Scientist: The target is a ricin B lectin domain-containing protein from Streptomyces sp. MUSC 14: MVAGSAAVAGSLLFMGTGTASAMPIPPGGGGTVSLHNEATGKCVDDSSYGLRDFGCQNPTGPYAGFQQFALSQQSDGTWVFQNVATGKCVDDSNYGLRDFGCQDQSGPYAGFQRFRFS

The starting design is a 91-residue minibinder: MNKYVIEFSKVKSIRLMLKIALGALEQKDEKEIEELVESGSRYKVPKEIRGKTITFYVTVRRDENGNLVLNIEPAESSKKIFDEIEKEESR

Predicted structure:
Amino acid sequence: MVAGSAAVAGSLLFMGTGTASAMPIPPGGGGTVSLHNEATGKCVDDSSYGLRDFGCQNPTGPYAGFQQFALSQQSDGTWVFQNVATGKCVDDSNYGLRDFGCQDQSGPYAGFQRFRFS
Amino acid sequence: MNKYVIEFSKVKSIRLMLKIALGALEQKDEKEIEELVESGSRYKVPKEIRGKTITFYVTVRRDENGNLVLNIEPAESSKKIFDEIEKEESR
């Protein structure tokens, strides 16, 4: 079992000051989401074909991880979506929304992989 | 192992799906979501899109695998404006 986000303090970083009084996604390695479009029957999917909408897979089957994303909250309150199967991150830059290698959060390109609601 | 399934009845843009999912999950902790499963109550996630506030309603259930399922749909009063925005986003 891989529990990369098993601890609330899994980040050495500055915990979300002022914005994260309650953690909406449990830290203990279980904070994954799948995103379903009910009108089309498709799910957000990442694979060697890239980030796309694809037919929803059985959530207990061998392909489920391609449609599951681990959420990790960063010190600034933003979130990174990492695909469970590919290990890649959702990335939004001048090249558009895509999968891309997860960037070092202290590096110059991490911002393209951080998402917030507001 | 906690898994969330976020179901969107009208949202097709992946970028928008990601952001609204965060809004739904940031507003309620797991205990509060569990209480919503039991009560059947829904909650609101207001999102500003292109200067207009679009209200999304979230209802919660558990599925057969034990996942927390959040169903997200635009409020009826916001539906027309949201449909127009989503058409423009998809062009």

Where do they meet?

Colleague: The binder's first strand pairs with the target backbone from Thr32 to Glu38. Its first helix covers a hydrophobic patch including target Leu35, Phe81, Leu97 and Phe115, and its second strand reaches target Phe117. All structures and outcomes here are computed, with no experimental confirmation.

Scientist: The first trial is N2K+G23A. Binder Asn2, in the first strand, rests on target Pro26, and Gly23, in the first helix, grazes target Phe117. What does this do to predicted affinity?

Colleague: It raises predicted affinity, and both mutations enter the baseline, the best design so far. Lys2 pairs with target Thr32 through the backbone and Ala23 packs against target Phe117, though binder Glu26 loses its hydrogen bond to target Trp79. Longer strand pairing and the added methyl could each help.

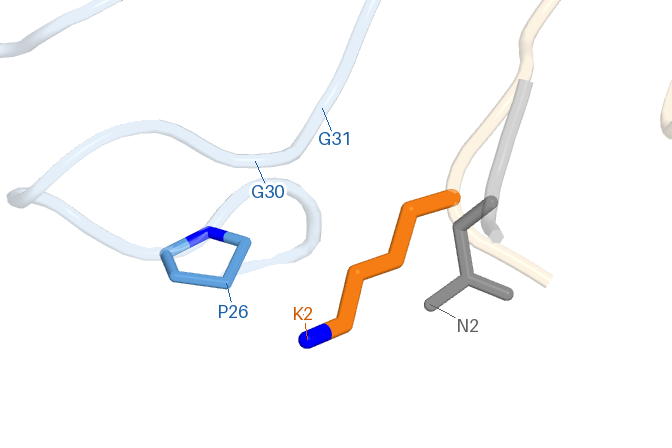
N2K near target Pro26, Gly30 and Gly31, with the old side chain gray, the new one orange and target residues blue. The close-ups each come from a single predicted structure, whose polar contacts are dashed; only those that persist from model to model count as bonds in the text.

Scientist: In E7F+I14L+I49L, strand residue Glu7 faces like-charged target Glu38, helical Ile14 contacts target Val44, Arg52, Asp53 and Leu97, and second-strand Ile49 meets target Phe117. What's the verdict on modelled binding?

Colleague: Unfavorable: much weaker predicted binding, with no reliable placement of the binder. Any relief of charge repulsion is apparently outweighed.

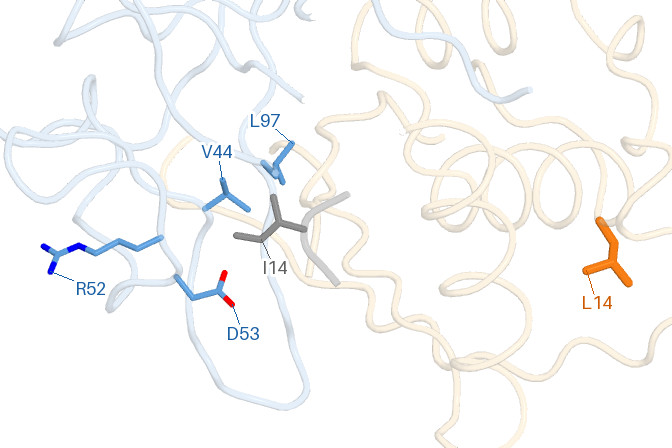
I14L overlaid on the baseline pose, near target Val44, Arg52, Asp53 and Leu97.

Scientist: Is L18Y+E30N+E48Y predicted to bind better? Helical Leu18 sits among target Leu35, Phe81, Leu97 and Phe115, second-helix Glu30 touches target Pro24, and second-strand Glu48 skims target Phe117.

Colleague: No, it is predicted to bind far worse, and its position becomes uncertain. Tyrosine may be too bulky and polar for Leu18's hydrophobic pocket, though the other mutations could contribute.

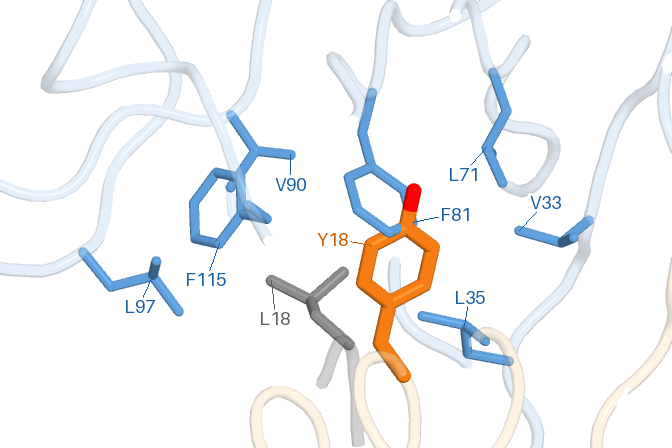
L18Y overlaid on the baseline pose, among target Leu35, Phe81, Leu97 and Phe115.

Scientist: K12F+I20R+E48Q changes marginal contacts: loop residue Lys12 with target Asn37 and Asp53, and binder Ile20 and Glu48 with target Phe117. What happens to computed affinity?

Colleague: Predicted affinity falls sharply, and no dependable complex emerges. Such light original contacts don't explain the loss.

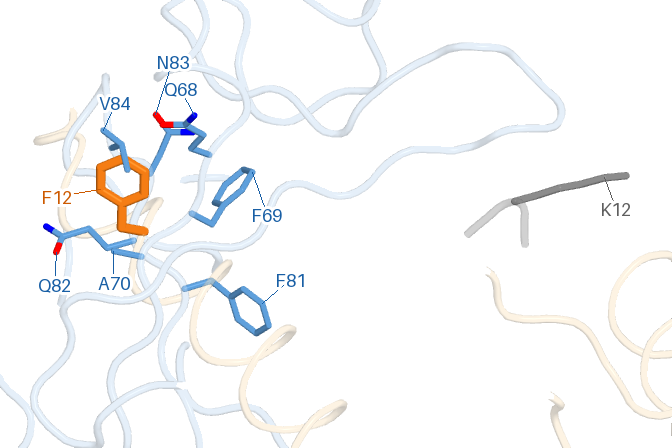
K12F overlaid on the baseline pose, with target Gln68, Phe69 and Phe81.

Scientist: I14L+L22R+A23L is all in the first helix. Ile14 sits by target Val44 and Asp53, Leu22 against target Leu71, Trp79, Phe81, Phe115 and Arg116, and Ala23 on target Phe117. The verdict?

Colleague: Much weaker modelled binding. Leu14 trades target Arg52 and Asp53 for Leu51, Arg22 leaves its pocket for target Phe117, and Leu23 makes no lasting contact. Putting a charge into a largely hydrophobic pocket is a likely cost.

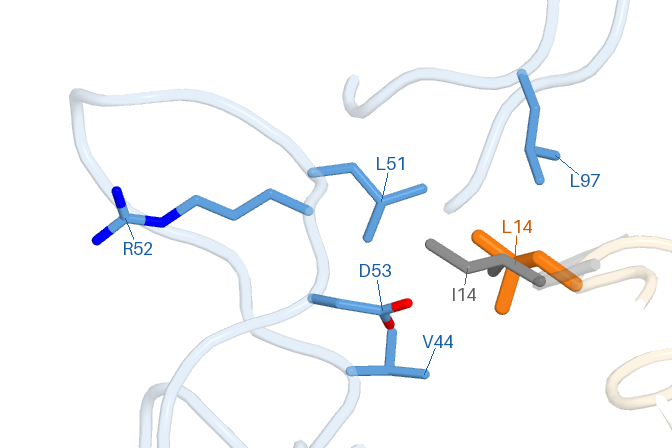
I14L beside target Val44, Leu51, Arg52, Asp53 and Leu97.

Scientist: Does Y4F+A21P+L22M improve predicted binding? First-strand Tyr4 lies on target Pro24 and Ile25, helical Ala21 brushes target Leu35, and Leu22 fills that same pocket.

Colleague: No, predicted binding is far worse, without a trustworthy arrangement. Proline lacks the backbone hydrogen that a helix uses for bonding, so it may distort the binding helix.

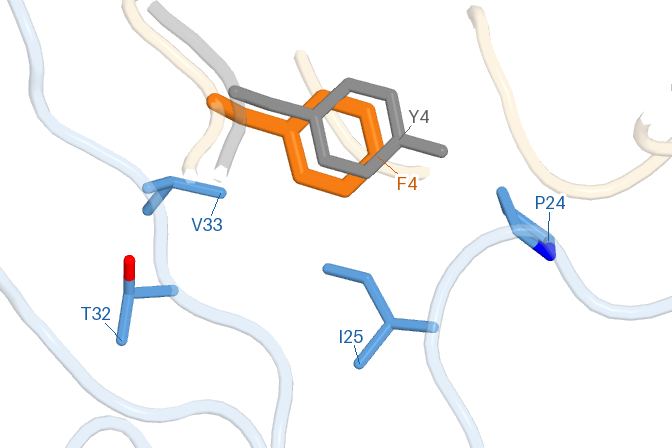
Y4F overlaid on the baseline pose, near target Pro24 and Ile25.

Scientist: What does L18M+I49L do to modelled affinity? Leu18 occupies the pocket around target Phe81, and Ile49 touches target Phe117.

Colleague: It greatly lowers predicted affinity and leaves the docking unresolved. Both replacements are hydrophobic, which suggests that shape matters at one or both positions.

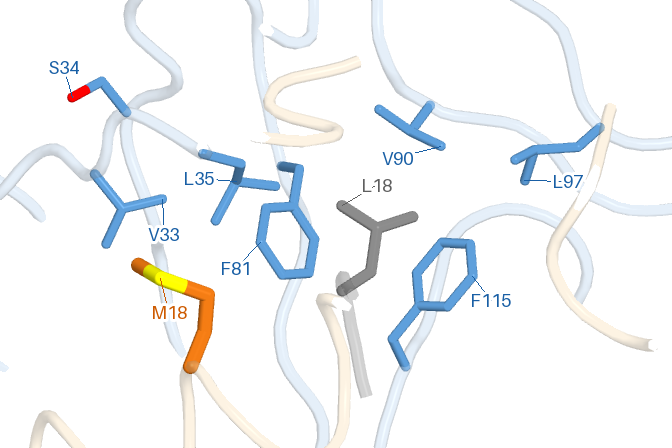
L18M overlaid on the baseline pose, among target Leu35, Phe81 and Phe115.

Scientist: In D29S+I33L+K47R, loop residue Asp29 hovers by target Ala22, Met23 and Pro24, second-helix Ile33 grazes target Pro24, and second-strand Lys47 lies on target Phe117. What's the verdict?

Colleague: Favorable: stronger predicted binding, so all three join the baseline. Ser29 packs against target Ala22 and hydrogen-bonds to it backbone to backbone, Leu33 settles on target Pro24, and Arg47 keeps target Phe117. Binder Lys19 and Ile20 gain target Arg116 and Phe117 respectively, and Glu26 regains target Trp79. A closer fit to the target's loop may be responsible, but no mutation is tested alone.

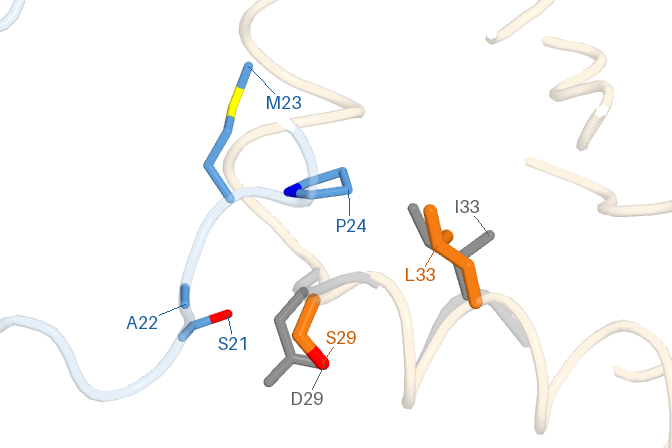
D29S+I33L beside target Ser21, Ala22, Met23 and Pro24.

Scientist: Is I14Y+S29D expected to bind better? Ile14 still contacts target Val44, Arg52, Asp53 and Leu97, and Ser29 holds target Ala22.

Colleague: No, it is predicted to bind worse. Tyr14 hydrogen-bonds to target Asp53 but gives up Arg52 and Leu97, while Asp29 releases target Ala22. The new bond seems not to repay those losses.

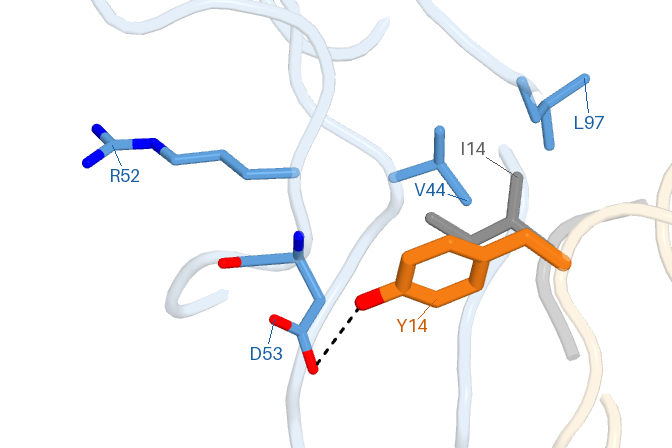
I14Y near target Val44, Arg52, Asp53 and Leu97.

Scientist: In E32F+R47T, second-helix Glu32 scarcely reaches target Ser21, and Arg47 rests on target Phe117. What happens to predicted affinity?

Colleague: Computed affinity drops. Binder Phe32 finds no stable partner, and Thr47 only brushes target Phe117. Lysine and arginine both reach that ring, so threonine is probably too short.

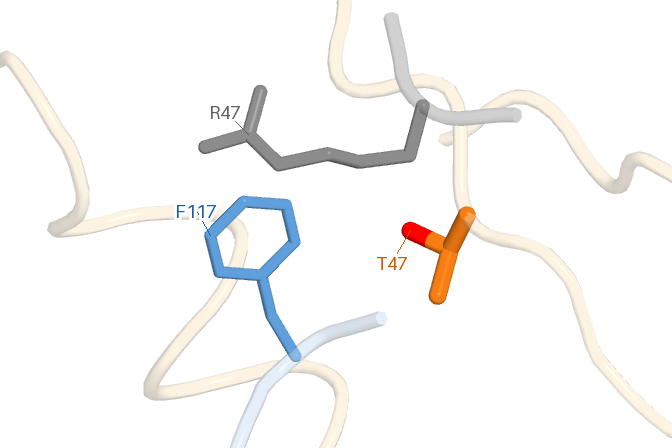
R47T beside target Phe117.

Scientist: What's the verdict on R15L+L18N+F56M? Helical Arg15 forms a salt bridge with target Asp92 and touches Leu97, binder Leu18 fills its pocket, and third-strand Phe56 meets target Phe117.

Colleague: Far weaker predicted binding, with no settled orientation. Leucine cannot form the salt bridge, and polar asparagine should suit the pocket poorly, so either could contribute.

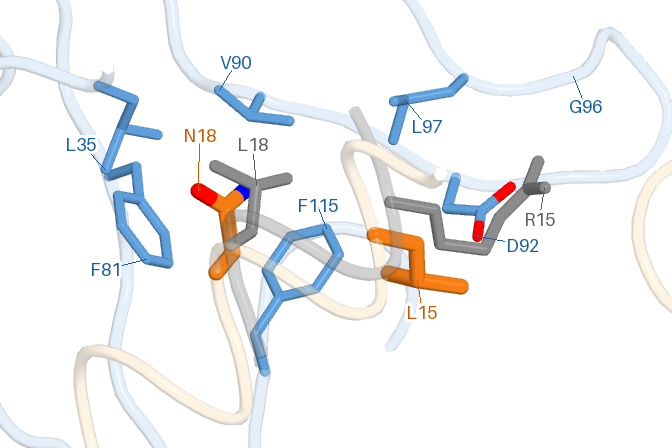
R15L+L18N overlaid on the baseline pose, near target Phe81, Asp92 and Leu97.

Scientist: Does M1Y+F8W+S9A help? Terminal Met1 lies along target Gly30 to Thr32. First-strand Phe8 touches target Leu35 and pairs with target His36 and Glu38, while loop residue Ser9 skims target Glu38 and Ala39.

Colleague: No, modelled binding is much worse. The binder shifts, none of the new residues keeps steady contact, and Lys2 unpairs from target Thr32. Tryptophan's bulk may dislodge the strand.

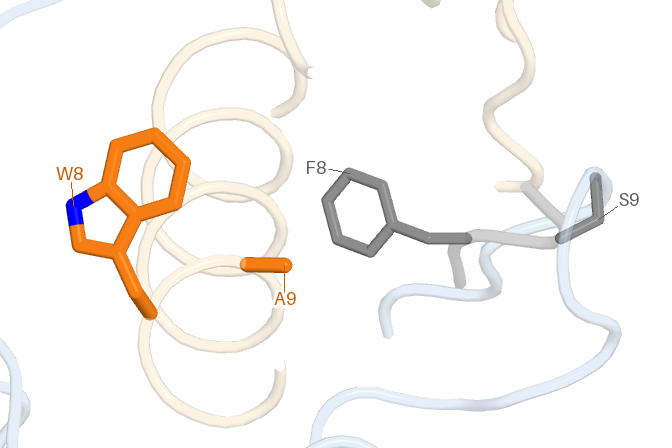
F8W+S9A with the old binder overlaid on the new pose and no target residue near enough to draw.

Scientist: In E26Q+E30F, first-helix Glu26 touches target Met23 and hydrogen-bonds to Trp79, while binder Glu30 contacts target Pro24. What does that do to computed affinity?

Colleague: It lowers predicted affinity steeply. Gln26 lies against target Trp79 and Phe117 without the hydrogen bond, Phe30 disengages, and binder Tyr4 loses target Pro24 and Ile25. The hold on that loop seems to loosen.

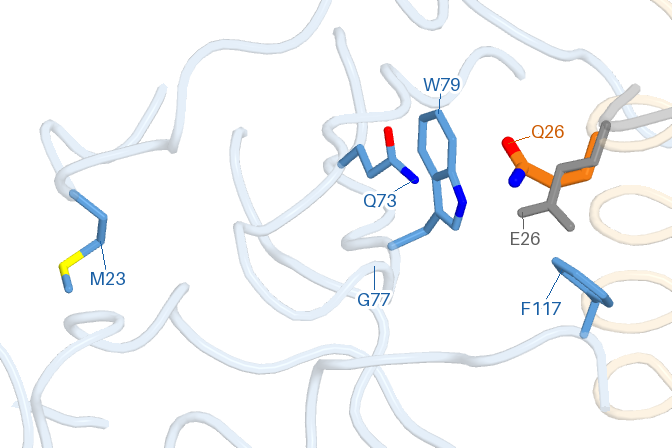
E26Q near target Met23, Trp79 and Phe117.

Scientist: And the verdict on M1L+Y4M+V5N? Met1 covers target Gly30 to Thr32, Tyr4 covers target Pro24 and Ile25, and its strand neighbor Val5 meets target His36.

Colleague: Much weaker binding is expected. Leu1 hardly makes contact, Met4 keeps only backbone pairing, and Asn5 exchanges target His36 for a hydrogen bond to Ser34. Lost packing probably outweighs that bond.

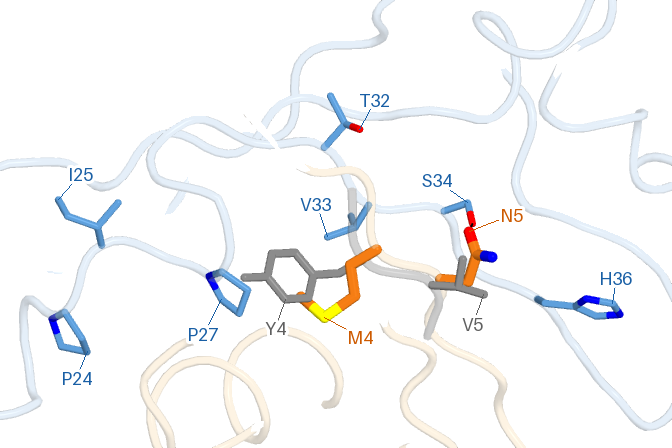
Y4M+V5N near target Pro24, Ile25, Ser34 and His36.

Scientist: Is Y4Q+A23V+E26S predicted to bind better? Tyr4 has those same loop contacts, Ala23 touches target Phe117, and Glu26 reaches target Met23 and Trp79.

Colleague: No, far worse in the prediction. Gln4 stays paired but loses the loop, Val23 retains target Phe117, and Ser26 loses both partners. Backbone pairing apparently cannot replace those side-chain contacts.

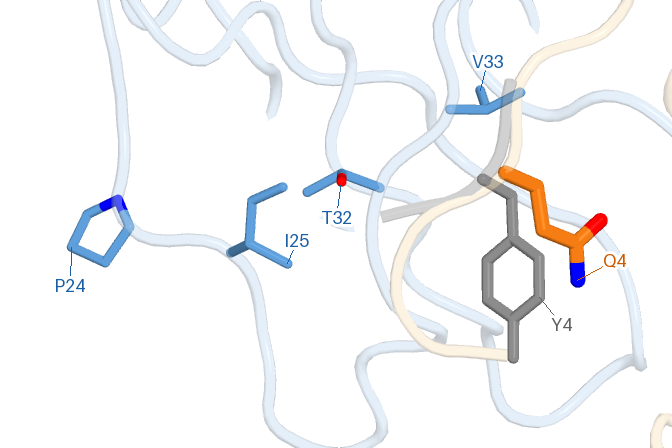
Y4Q near target Pro24, Ile25, Thr32 and Val33.

Scientist: What does R15I+N71W do to modelled affinity? Arg15 bridges to target Asp92, and fourth-strand Asn71 hydrogen-bonds to target Glu38.

Colleague: Predicted affinity plunges, and the binder cannot be placed reliably. Both acidic target residues would lose their original polar partners, a plausible cause.

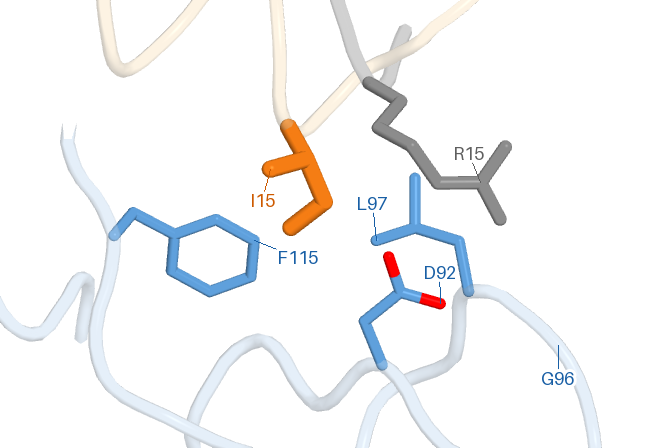
R15I overlaid on the baseline pose, near target Asp92, Leu97 and Phe115.

Scientist: R15L+N65D changes that same arginine, plus loop residue Asn65, which lightly touches target Pro59 and Thr60. What's the verdict?

Colleague: Much weaker computed binding. Leu15 packs against target Leu97 and Phe115, binder Leu18 loses both, and Asp65 stays peripheral. Every variant lacking Arg15 fares badly, which points to the salt bridge without isolating it.

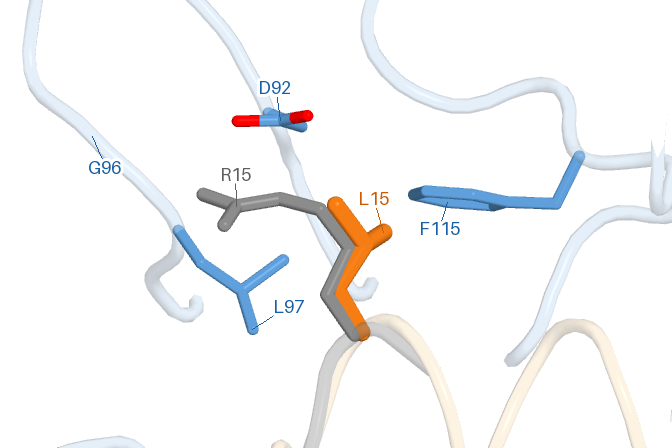
R15L near target Asp92, Gly96, Leu97 and Phe115.

Scientist: Does Y4F+I6F+L33Y improve computed binding? Binder Tyr4 and Leu33 share target Pro24, and first-strand Ile6 contacts target Val33 and Leu35.

Colleague: No, predicted binding is far worse. Phe6 preserves the old contacts, but Phe4 keeps only backbone pairing and Tyr33 loses the target. The missing hydroxyl at position 4, or added bulk elsewhere, may disturb packing against the loop.

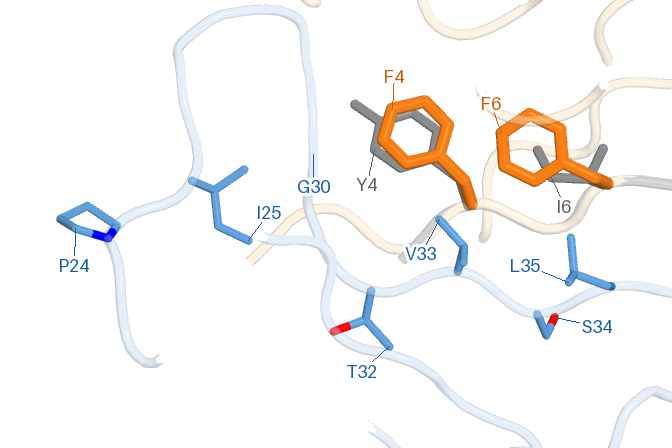
Y4F+I6F near target Pro24, Ile25, Val33 and Leu35.

Scientist: In S29N+E48Q+F56V, Ser29 pairs with target Ala22, Glu48 grazes target Ser118, and Phe56 rests on target Phe117. What happens to modelled affinity?

Colleague: Predicted affinity goes down. Asn29 keeps the backbone bond and Gln48 stays marginal, but Val56 no longer reaches target Phe117. Lost aromatic packing is the likeliest reason.

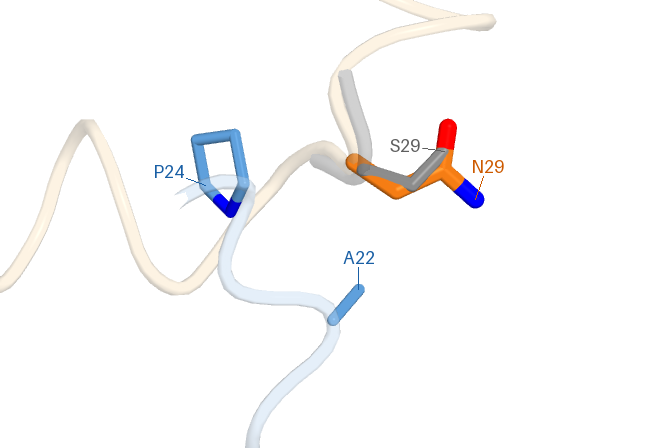
S29N beside target Ala22 and Pro24.

Scientist: Which design comes out best overall?

Colleague: The one carrying N2K+G23A+D29S+I33L+K47R, predicted to bind far better than the start: MKKYVIEFSKVKSIRLMLKIALAALEQKSEKELEELVESGSRYKVPREIRGKTITFYVTVRRDENGNLVLNIEPAESSKKIFDEIEKEESR

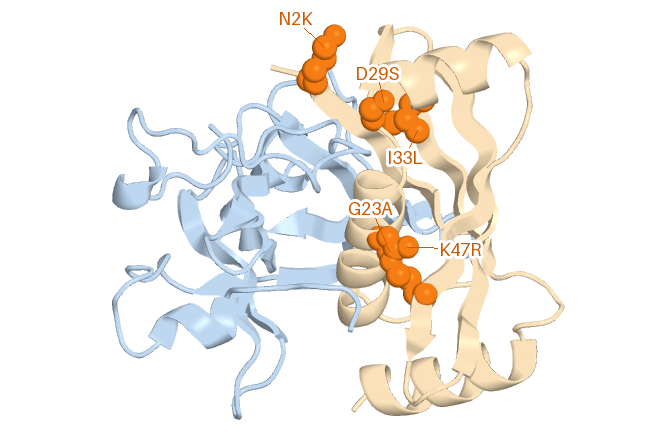
The final complex, with the target pale blue, the binder pale orange and side chains that differ from the start as orange spheres.

Scientist: So what does this target want from a binder?

Colleague: The predictions favor a strand paired with target Gly30 to Glu38, with binder Tyr4 on target Pro24 and Ile25, and hydrophobic Ile6 and Phe8 over target Leu35. Beside it they favor a helix with branched aliphatic residues at 14, 18 and 22 in the hydrophobic patch, flanked by Arg15 for target Asp92 and Glu26 for target Trp79.

At the edges, they favor backbone pairing from binder position 29 to target Ala22, and Leu33 against target Pro24. Around target Phe117, the preferred binder has a small Ala23, a long Arg47 and an aromatic Phe56.

Because the mutations come in groups, individual preferences remain inferences. Still, the predictions argue against polar or oversized residues in the hydrophobic patch, proline in the helix, extra bulk on the paired strand, and giving up the salt bridge or the packing on the target's loop.